Target: AraC family ligand binding domain-containing protein, from unclassified Paenibacillus (the sequence may be one domain of it).

Target sequence: MKQLFEPVVFEEHQTLVWDYIIYTDDYYKGYYHWHQCCEIMFLHGGQGNVVVNQQMYDIRRGMLFFFQPYQLHRIYSEVSPACPFERSIFYIDPYVAENLLEGFSKRKATIILKLSQN

Starting binder, a 69-residue minibinder: NYFGLSEAEAQEVIAELQQFRANIQDLMKEVEEAGENGSGKVKKMAKKDLKALKALEKVVLLLIAAYRQ

Predicted complex (target, then binder):
């Protein structure tokens, strides 16, 4: 299994990189990757799974996924015009992410991922 | 509720999301102040960061509403 480091480019003085409501309805190829920043993904719609911490979570609308800096993950979606993959993604600088996520431990971020297992 | 949680579990998640929202609001204040005190490029990046933080807050509010049902 190939693991790919994909750094996210932040401009000088930028602390967040984001795309709100990314819509895909024809093809989505997921692969295992990791990056230097925190990623928050909110699922607006779609079918498929997320693999993180060697566990697979079926995805459904309303789930929130939190990926720690350097945390290996893979998102797979079975896309079609009838079942599009819609998500919002926020990449957050690790230093800023520590303050933003105060009160969310690594275990609390895992709790959000556990809720997506329902 | 929607995620199949007990009421106690849902309320715990709501409390965590409220703390997350508060942290987002605190960061928005810091970003706004940095922009006011900074150069033109710093101001432009502050505006982009504020827009992203507002979008993230909207997502958190949607989640809180979902867990309250």
């Amino acid at each position: 299994m190939k693991q790919l480091f994909e750094p996210v480019v932040f401009e000088e003085h930028q602390t967040l990189v984001w795309d709100y409501i990314i819509y895909t309805d024809d093809y989505y190829k997921g692969y295992y990757h990791w990056h230097q920043c925190c990623e928050i993904m909110f699922l607006h719609g779609g079918q498929g799974n997320v693999v993180v911490n060697q566990q697979m979570y079926d995805i459904r609308r309303g789930m929130l996924f939190f990926f720690q800096p350097y945390q290996l993950h893979r998102i797979y979606s079975e896309v079609s015009p009838a079942c599009p993959f819609e998500r919002s993604i926020f990449y957050i600088d690790p230093y800023v992410a520590e303050n933003l996520l105060e009160g969310f431990s690594k275990r609390k971020a895992t709790i959000i991922l556990k809720l997506s297992q329902n | 509720n929607y995620f199949g949680l007990s009421e106690a579990e849902a309320q715990e998640v709501i409390a965590e999301l409220q703390q997350f929202r508060a942290n987002i609001q605190d960061l928005m204040k810091e970003v706004e102040e940095a922009g006011e005190n900074g150069s033109g490029k710093v101001k432009k990046m502050a505006k982009k960061d504020l827009k992203a933080l507002k979008a993230l807050e909207k997502v958190v509010l949607l989640l809180i509403a979902a867990y309250r049902q």

Structures and outcomes alike are computed, the outcomes from how favorably a model rates each interface; nothing here is measured.

### Round 1: positions 49 and 51

Two substitutions are made in the binder's second helix: Asp49 to Asn and Lys51 to Glu. Asp49 hydrogen-bonds to Thr15 of the target and to the backbone of Thr15 and Leu16, while Lys51 lies against the target's Trp18. A supervisor wants this checked: is the doubly substituted version predicted to bind better than the parent?

Yes, it is the better binder by prediction, and it becomes the parent. Asn49 still hydrogen-bonds to Thr15 and to the backbone of His13 and Thr15, and Glu51 still rests on Trp18. A likely reason is that Asn keeps the hydrogen bonds without placing a negative charge near the target's Glu11 and Glu12.

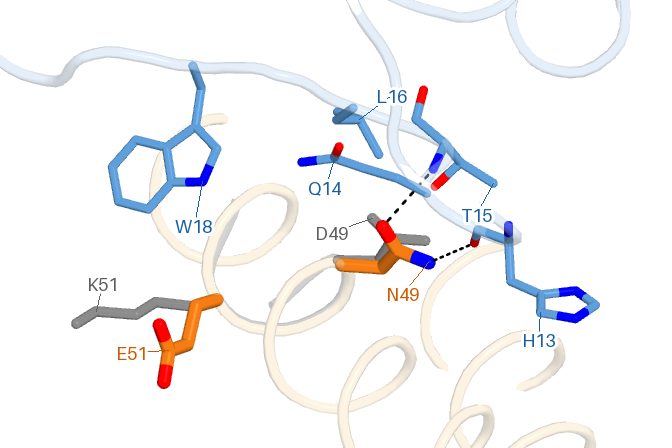
Asp49 to Asn and Lys51 to Glu beside target residues His13 to Leu16 and Trp18, with the old side chains gray, the new ones orange and the target's residues blue. Only one of the repeated predictions is pictured each time, with dashes for its possible hydrogen bonds; a bond that most other predictions lack is treated as absent in the text.

### Round 2: positions 16, 24, 49 and 51

The first helix takes Glu16 to Leu and Ile24 to Leu; the second takes Asn49 to Gln and Glu51 to Met. In the parent, Glu16 forms a salt bridge with the target's Arg107 and packs against Phe104, Ile24 covers Leu100, Asn49 holds the His13–Thr15 stretch, and Glu51 touches Trp18. What is the predicted verdict on the four together?

Strongly detrimental, so the parent stays. The model cannot place this variant reliably, so no new contacts can be read. Gln49 remains polar but is longer than Asn, and perhaps fits less well against the loop; the other three substitutions may matter as much.

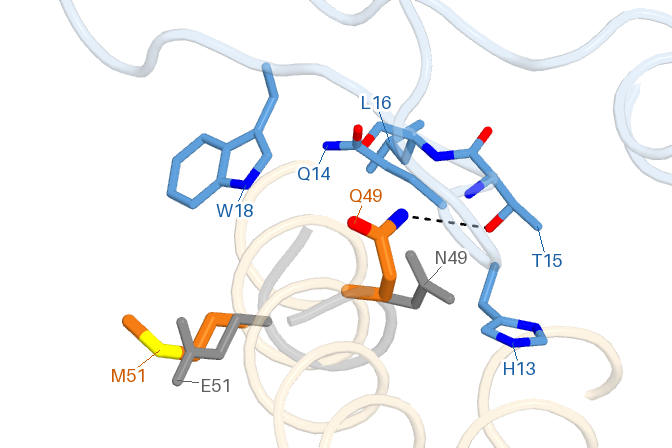
Asn49 to Gln and Glu51 to Met, drawn with target residues His13 to Leu16 and Trp18.

### Round 3: positions 9, 16, 45 and 49

The substitutions are Glu9 to Lys, Glu16 to Gln, Met45 to Glu and Asn49 to Met. Glu9 has no lasting contact with the target. Glu16 pairs with Arg107, Met45 covers Glu11, His13 and Gln14, and Asn49 makes its hydrogen bonds nearby. Could this set be called a help, a hindrance or neither for predicted binding?

A large hindrance; the parent is kept. Again the modelled placement is too uncertain to yield contacts. One plausible problem is Glu45, which would bring a negative charge toward the target's own Glu11.

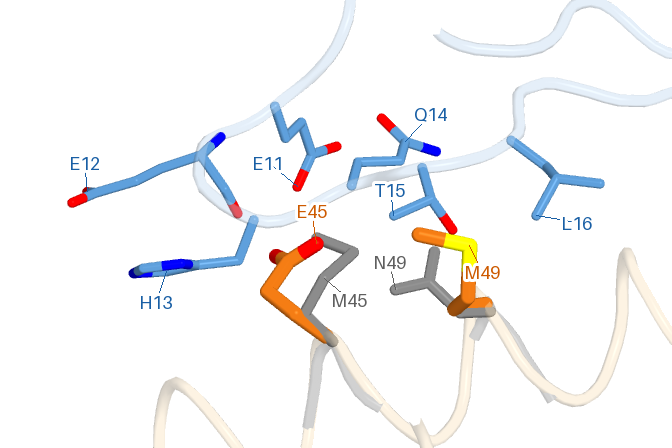
Asn49 to Met and Met45 to Glu, with the variant laid onto the earlier design's pose near target residues Glu11 to Leu16.

### Round 4: positions 3 and 45

Phe3, in the loop before the first helix, becomes Leu, and Met45 becomes Arg. Phe3 sits on the target's Gly62; Met45 lies over Glu11, His13 and Gln14. Is this variant worth pursuing for binding?

No, it is predicted to bind worse, and the parent stands. Arg45 does gain a salt bridge with Glu11 and a hydrogen bond to the backbone of Glu12. Leu3, however, finds no steady partner, and the neighboring Tyr2 loses its hydrogen bond to the backbone of Arg61. Perhaps these loop losses outweigh the new charge pairing, though the pair of substitutions cannot be separated.

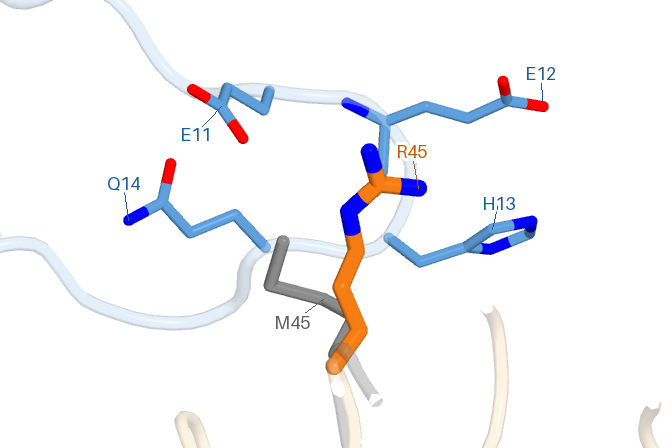
Met45 to Arg, shown with target residues Glu11, Glu12, His13 and Gln14.

### Round 5: positions 9, 45, 58 and 63

Glu9, which touches nothing steadily, becomes Trp. In the second helix, Met45 becomes Leu, Lys58 becomes Ala and Leu63 becomes Phe. Met45 covers the Glu11–Gln14 stretch, Lys58 only grazes Tyr20, and Leu63 packs against Phe42 and Leu64 of the target. Are these substitutions tolerated without loss of predicted affinity?

No, some predicted affinity is lost, and the parent is unchanged. Trp9 reaches Lys114 and Ser116, and Phe63 touches His44 and Gly62 as well as its old partners. Leu45 keeps only His13. The added contacts do not explain the poorer result; extra contact area alone evidently does not guarantee a better prediction.

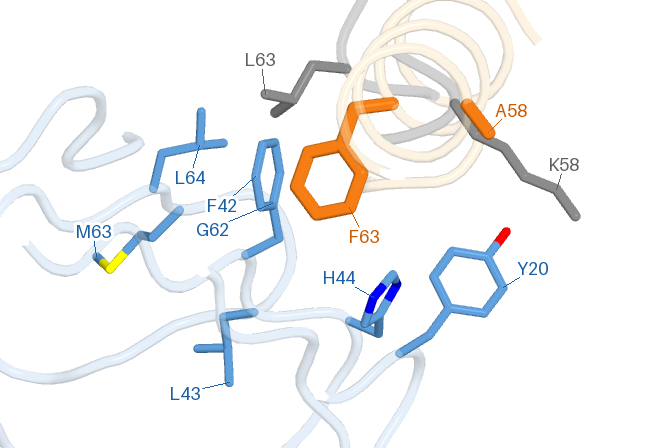
Leu63 to Phe and Lys58 to Ala, drawn with target residues Tyr20, Phe42 to His44 and Gly62 to Leu64.

### Round 6: positions 2, 12, 16 and 42

This round combines Tyr2 to Ser, Glu12 to Ala, Glu16 to Leu and Val42 to Asp. Tyr2 hydrogen-bonds to the backbone of Arg61, Glu12 brushes Arg107, Glu16 forms a salt bridge with Arg107, and Val42 packs on His13. The supervisor's question returns: is the new version a better predicted binder than the parent?

No, it is the poorer one, and the parent remains. Leu16 packs on Gly103 and Phe104, but Ser2, Ala12 and Asp42 have no steady contact. The small Ser probably cannot replace what the larger Tyr provides, although four simultaneous substitutions leave the main cause open.

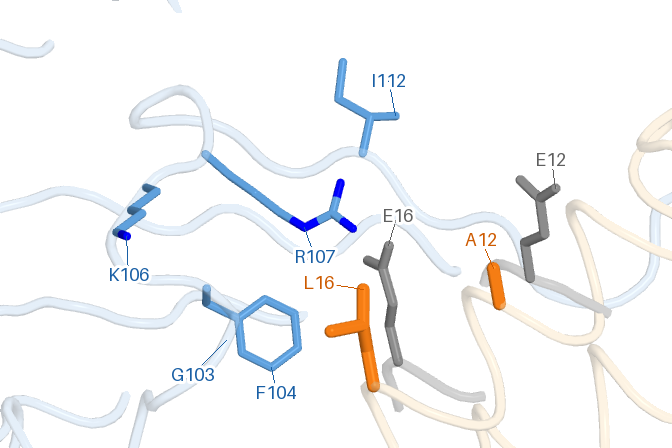
Glu16 to Leu and Glu12 to Ala near target residues Gly103, Phe104, Lys106, Arg107 and Ile112.

### Round 7: positions 2, 45, 49 and 63

Tyr2 to Ser is tried again, now with Met45 to Asp, Asn49 to Lys and Leu63 to Gln. The parent's side chains reach Arg61 from position 2, Glu11 to Gln14 from 45, His13 and Thr15 from 49, and Phe42 and Leu64 from 63. What is the predicted verdict?

Detrimental, by a wide margin; the parent carries on. The model gives no trustworthy placement, so the individual effects stay hidden. Asp45 may be one source of trouble, since it would set an acid near the acidic Glu11.

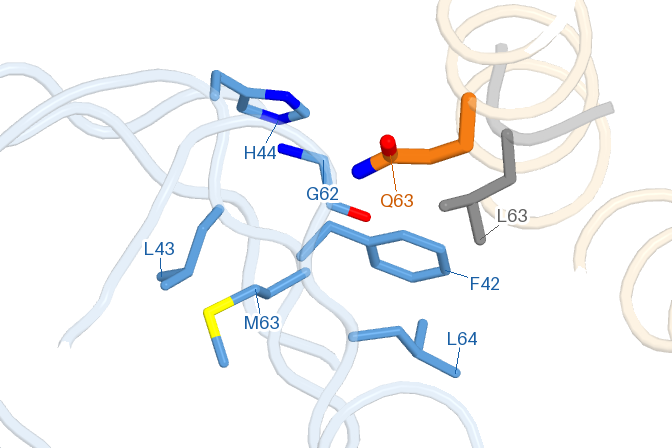
Leu63 to Gln, shown with target residues Phe42 to His44 and Gly62 to Leu64.

### Round 8: positions 2 and 3

Both substitutions fall in the binder's opening loop: Tyr2 to Glu and Phe3 to Leu. Tyr2 hydrogen-bonds to the backbone of Arg61, and Phe3 packs on Gly62. Would they help predicted binding, hinder it or do neither?

A hindrance, so the parent is retained. Glu2 merely grazes Lys114, while Leu3 packs against that same lysine. Elsewhere, Phe20 loses Phe104 and Leu62 loses Phe42. The opposite charges of Glu2 and Lys114 might have attracted, but such slight contact probably cannot repay the lost interactions.

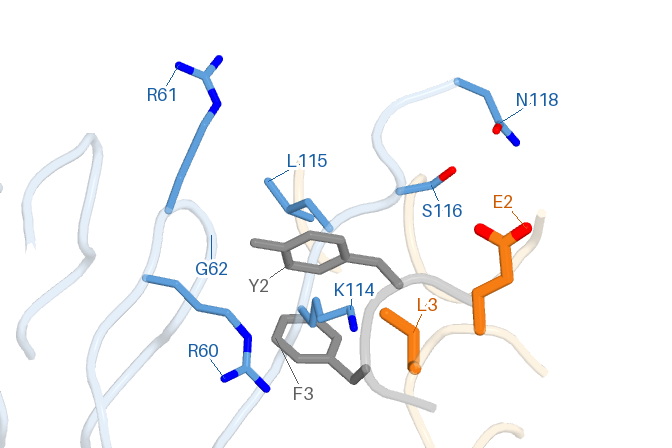
Phe3 to Leu and Tyr2 to Glu, drawn with target residues Arg60 to Gly62, Lys114 to Ser116 and Asn118.

### Round 9: positions 24 and 45

Ile24 to Val trims a first-helix side chain that packs on Leu100. Met45 to Gln replaces the side chain over Glu11, His13 and Gln14 with a polar one. Is the variant worth pursuing for predicted binding?

No, it is expected to bind worse, and the parent stays. Val24 still touches Leu100, and Gln45 gains a hydrogen bond to Glu11, yet Leu17 loses Phe104. Val is smaller than Ile, so it may fill the space beside Leu100 less fully.

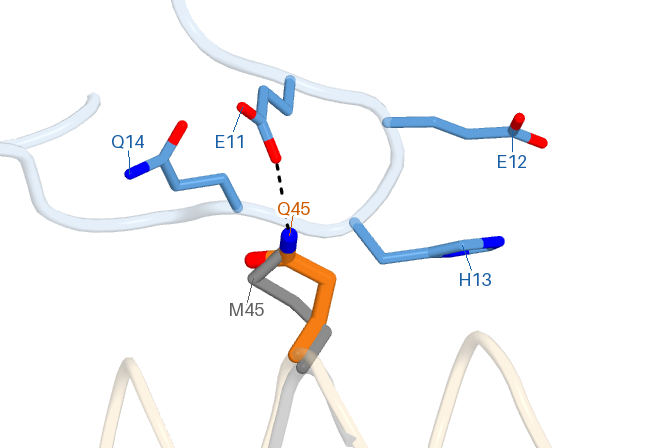
Met45 to Gln beside target residues Glu11, Glu12, His13 and Gln14.

### Round 10: positions 2, 42, 45 and 63

Tyr2 to Ser and Val42 to Asp return, joined by Met45 to Lys and Leu63 to Gln. The old residues contact the backbone of Arg61, His13, the Glu11–Gln14 stretch, and Phe42 with Leu64, respectively. Can the interface tolerate all four without losing predicted affinity?

No, predicted affinity falls, and the parent is kept. The modelled pose shifts. Ser2 only skims Arg61, Asp42 touches nothing steadily, Lys45 keeps His13 alone, and Gln63 meets Phe42 and Gly62 but not Leu64. A polar Gln is probably less at home than Leu beside those nonpolar side chains.

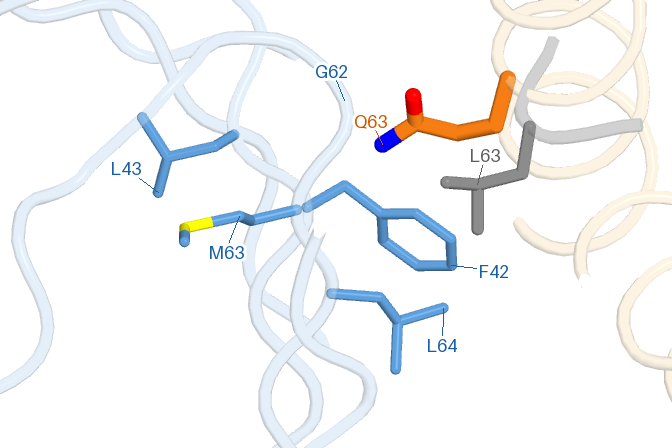
Leu63 to Gln, with target residues Phe42, Leu43 and Gly62 to Leu64.

### Round 11: positions 3, 16 and 63

Phe3 to Leu appears once more, this time with Glu16 to Arg and Leu63 to Ala. Phe3 packs on Gly62, Glu16 pairs with Arg107 and packs on Phe104, and Leu63 covers Phe42 and Leu64. For the supervisor: is this version predicted to be a better binder than the parent?

Yes, far better, and it becomes the new parent. Arg16 keeps Phe104 but gives up the salt bridge, Leu3 only brushes Leu115, and the smaller Ala63 still touches both old partners. Gln19 gains Gly103 and Phe20 gains Ile40. These modest changes do not account for so large a gain, and credit cannot be divided among the three.

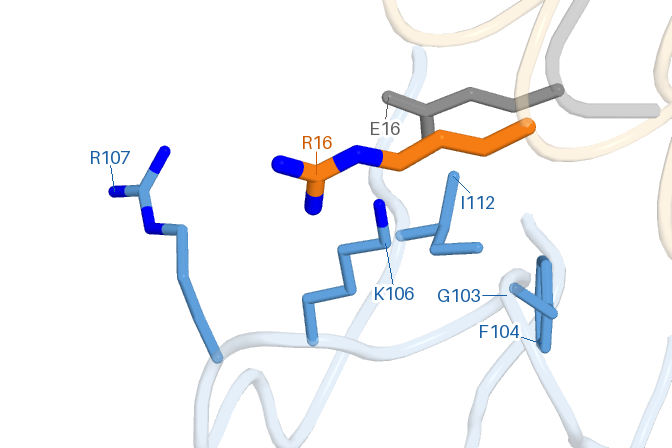
Glu16 to Arg, shown with target residues Gly103, Phe104, Lys106, Arg107 and Ile112.

### Round 12: positions 9, 13, 45 and 67

The substitutions are Glu9 to Gln, Val13 to Thr, Met45 to Arg and Tyr67 to His. Glu9 has no steady contact and Val13 only grazes Ile112. Met45 lies over Glu11, His13 and Gln14; Tyr67 packs on Ile112 and Leu113 and hydrogen-bonds to the backbone of Leu113. What is the predicted verdict?

Beneficial, so this variant becomes the parent. Arg45 forms a salt bridge with Glu11 and still covers His13 and Gln14. His67 is reduced to light touches, and positions 9 and 13 have no steady contact. The opposite charges at Arg45 and Glu11 plausibly help, although the same substitution sat in a losing pair earlier.

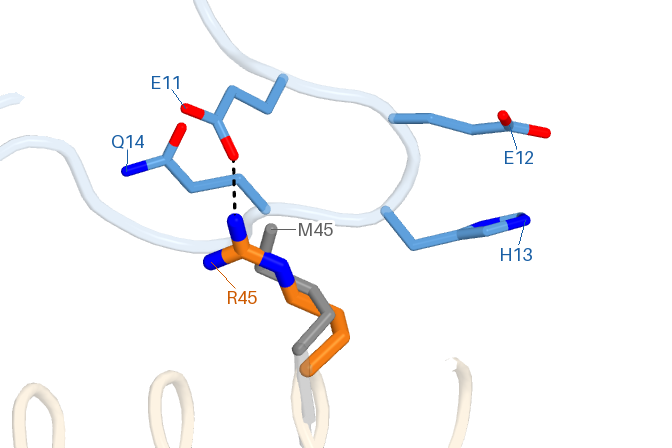
Met45 to Arg near target residues Glu11, Glu12, His13 and Gln14.

### Round 13: positions 51 and 55

Glu51, resting on Trp18, becomes Met. Ala55, which sits among Trp18, Tyr20 and Phe90 of the target, becomes Leu. Is this pair a predicted help, a hindrance or neither?

A severe hindrance; the parent is untouched. Met51 still packs on Trp18, but Leu55 loses that residue. Nearby, Leu56 loses Leu16, and both Lys58 and Val59 lose Tyr20. Leu is bulkier than Ala, so it may crowd the second helix away from the surface.

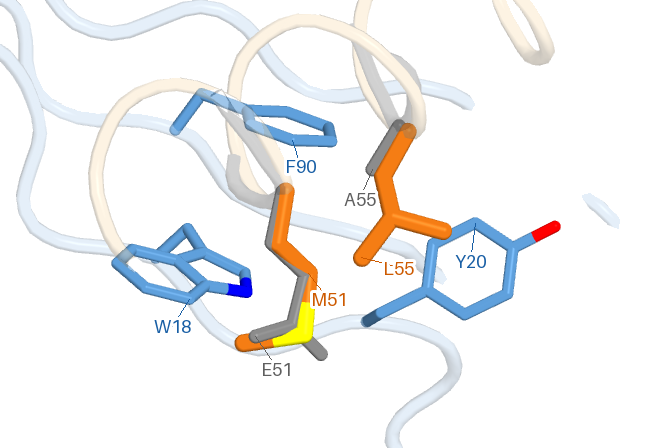
Ala55 to Leu and Glu51 to Met, drawn with target residues Trp18, Tyr20 and Phe90.

### Round 14: positions 2, 20, 49 and 58

Tyr2 to His, Phe20 to Met, Asn49 to Leu and Lys58 to Leu are made together. Tyr2 now packs on Arg60, Phe20 fills a site formed by Ile40, Leu100, Leu101 and Phe104, Asn49 hydrogen-bonds to the backbone of His13 and Thr15, and Lys58 lies on Tyr20. Is the result worth pursuing?

No, it is predicted to bind far worse, and the parent stays. The pose shifts: Met20 meets Ile92 instead, Leu49 lands on Tyr20 and Phe90, and His2 and Leu58 have no steady contact. Leu49's nonpolar side chain cannot make Asn49's hydrogen bonds, which probably contributes.

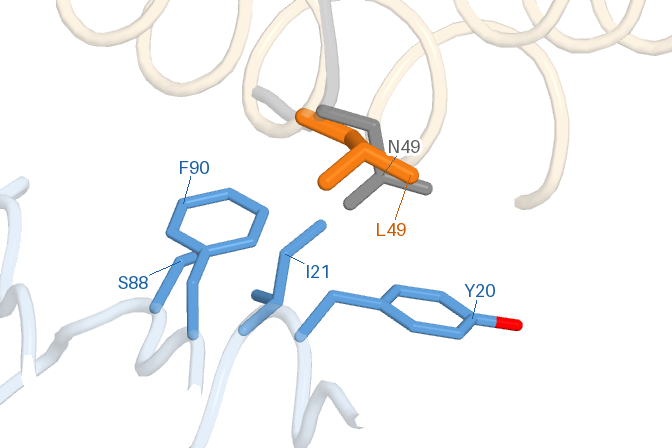
Asn49 to Leu, with the old binder laid onto the new pose near target residues Tyr20, Ile21, Ser88 and Phe90.

### Round 15: positions 17 and 56

Leu17 to Tyr changes a first-helix residue that packs on Phe104. Leu56 to Ile changes a second-helix residue set against Leu16, Ile40 and Phe90. Are both tolerated without loss of predicted affinity?

No, the predicted loss is large, and the parent remains. No dependable placement emerges, so contacts cannot settle the cause. Tyr is larger than Leu and may not fit the space at position 17, but Ile56 could share the blame.

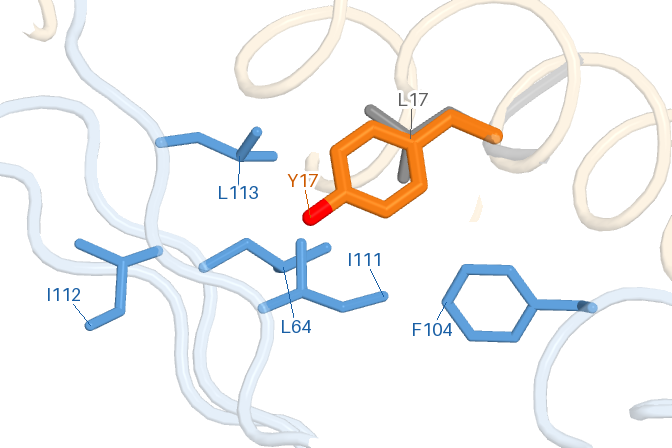
Leu17 to Tyr, with the variant laid onto the earlier design's pose near target residues Leu64, Phe104 and Ile111 to Leu113.

### Round 16: positions 20, 52 and 56

Phe20 becomes Leu, Ala52 becomes His, and Leu56 becomes Ile again. Phe20 packs among Ile40, Leu100, Leu101 and Phe104; Ala52 touches Leu16 and Trp18; Leu56 sits on Leu16, Ile40 and Phe90. Would a supervisor be told that this version is the better predicted binder?

No, it is much the poorer one, and the parent holds. The model again offers no reliable placement. His is larger and more polar than Ala, so it may be hard to fit at position 52, though the trio cannot be untangled.

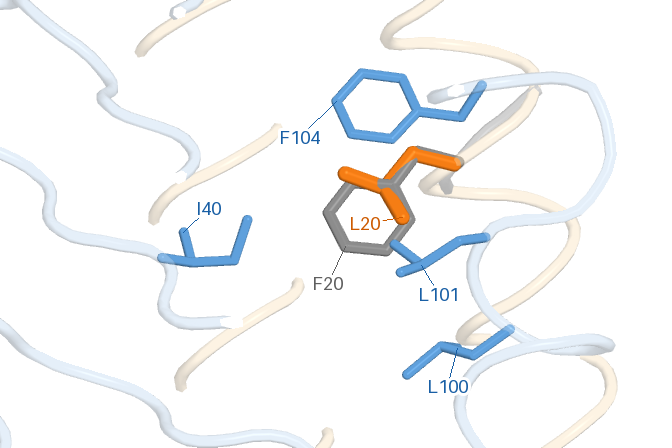
Phe20 to Leu, with the variant laid onto the earlier design's pose near target residues Ile40, Leu100, Leu101 and Phe104.

### Round 17: positions 16, 55 and 62

Arg16 to Phe, Ala55 to Lys and Leu62 to Ile are combined. Arg16 packs on Phe104 and hydrogen-bonds to its backbone, with the like-charged Arg107 close by. Ala55 sits among Trp18, Tyr20 and Phe90, and Leu62 on Phe42. What is the predicted verdict?

Detrimental, and the parent is kept. Phe16 packs on Phe104 and Ile111 but loses the hydrogen bond. Lys55 and Ile62 keep their partners, while Leu17 loses Phe104 and Lys58 loses Tyr20. A long, charged Lys probably suits the aromatic surroundings of position 55 less well than a small Ala.

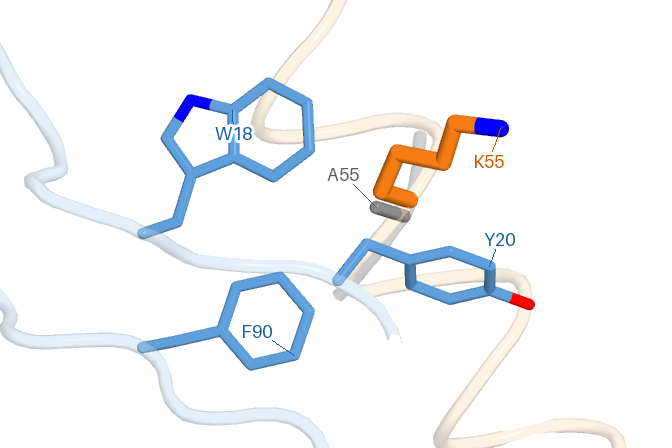
Ala55 to Lys beside target residues Trp18, Tyr20 and Phe90.

### Round 18: positions 2, 51 and 59

Tyr2 to Gln, Glu51 to Gly and Val59 to Ile complete this variant. Tyr2 packs on Arg60, Glu51 on Trp18, and Val59 on Tyr20, Phe42 and Phe90. Is the set a help, a hindrance or neither for predicted binding?

A major hindrance, so the parent stays. Gln2 has no steady contact and Gly51 barely meets Trp18. Ile59 retains all three partners, but Leu56 loses Leu16. Gly has no side chain to cover Trp18, a probable part of the loss.

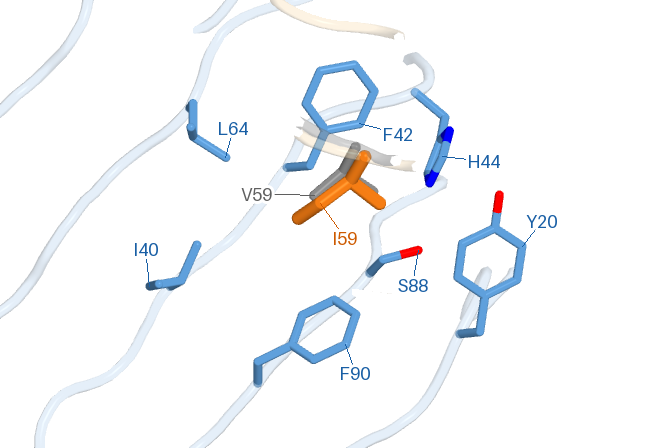
Val59 to Ile, drawn with target residues Tyr20, Ile40, Phe42, His44, Leu64, Ser88 and Phe90.

### The best design

The variant from round 12 is the overall best, predicted to be far better than the starting binder.

Final binder sequence: NYLGLSEAQAQETIARLQQFRANIQDLMKEVEEAGENGSGKVKKRAKKNLEALKALEKVVLLAIAAHRQ

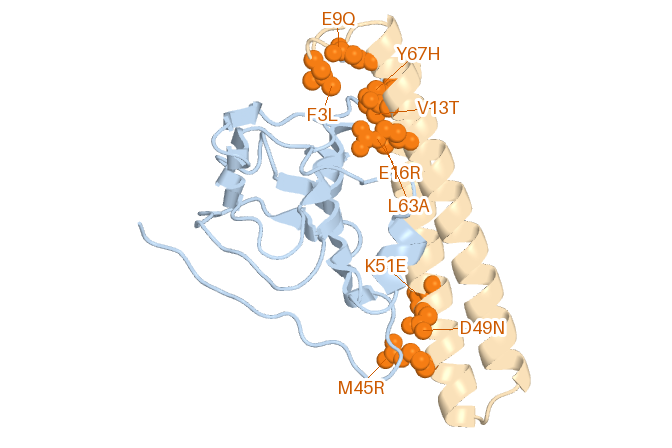
The whole final complex, with the target pale blue, the binder pale orange and the side chains that differ from the start as orange spheres.

### What this target wants from a binder

The predictions favor two helices that carry mostly nonpolar side chains, with polar groups at selected edges. On the first helix, Leu17, Phe20, Ile24 and Leu27 cover Leu100 and Phe104, with Phe20 also reaching Ile40 and Leu101. Asn23 adds hydrogen bonds to the backbone of Leu100 and Glu102. On the second, Leu53, Leu56, Val59 and Leu62 meet the target's nonpolar and aromatic surface. Every replacement tried at 17, 20, 24, 56, 59 or 62 sits in a losing set, so keeping these residues is the cautious choice.

Small residues suit the tighter places. Ala55 outlasts both Leu and Lys, Ala52 outlasts His, and Ala63 arrives in a strongly improved set while Phe and Gln at 63 do not advance.

Near Glu11, the predictions favor Arg45 in the final context and give no support to Glu or Asp. Asn49 suits the neighboring backbone; Gln, Met, Lys and Leu all appear in heavily losing sets. Glu51 is favored over Met or Gly beside Trp18, and Asp42 is best avoided.

Some lessons stay conditional. Leu3 loses twice before joining a winning set, and Arg16 wins only in company, despite the nearby Arg107. Tyr2 is worth keeping, since Ser, Glu, His and Gln all fall in losing sets. Because every round combines substitutions, these are preferences to test singly, not proven rules.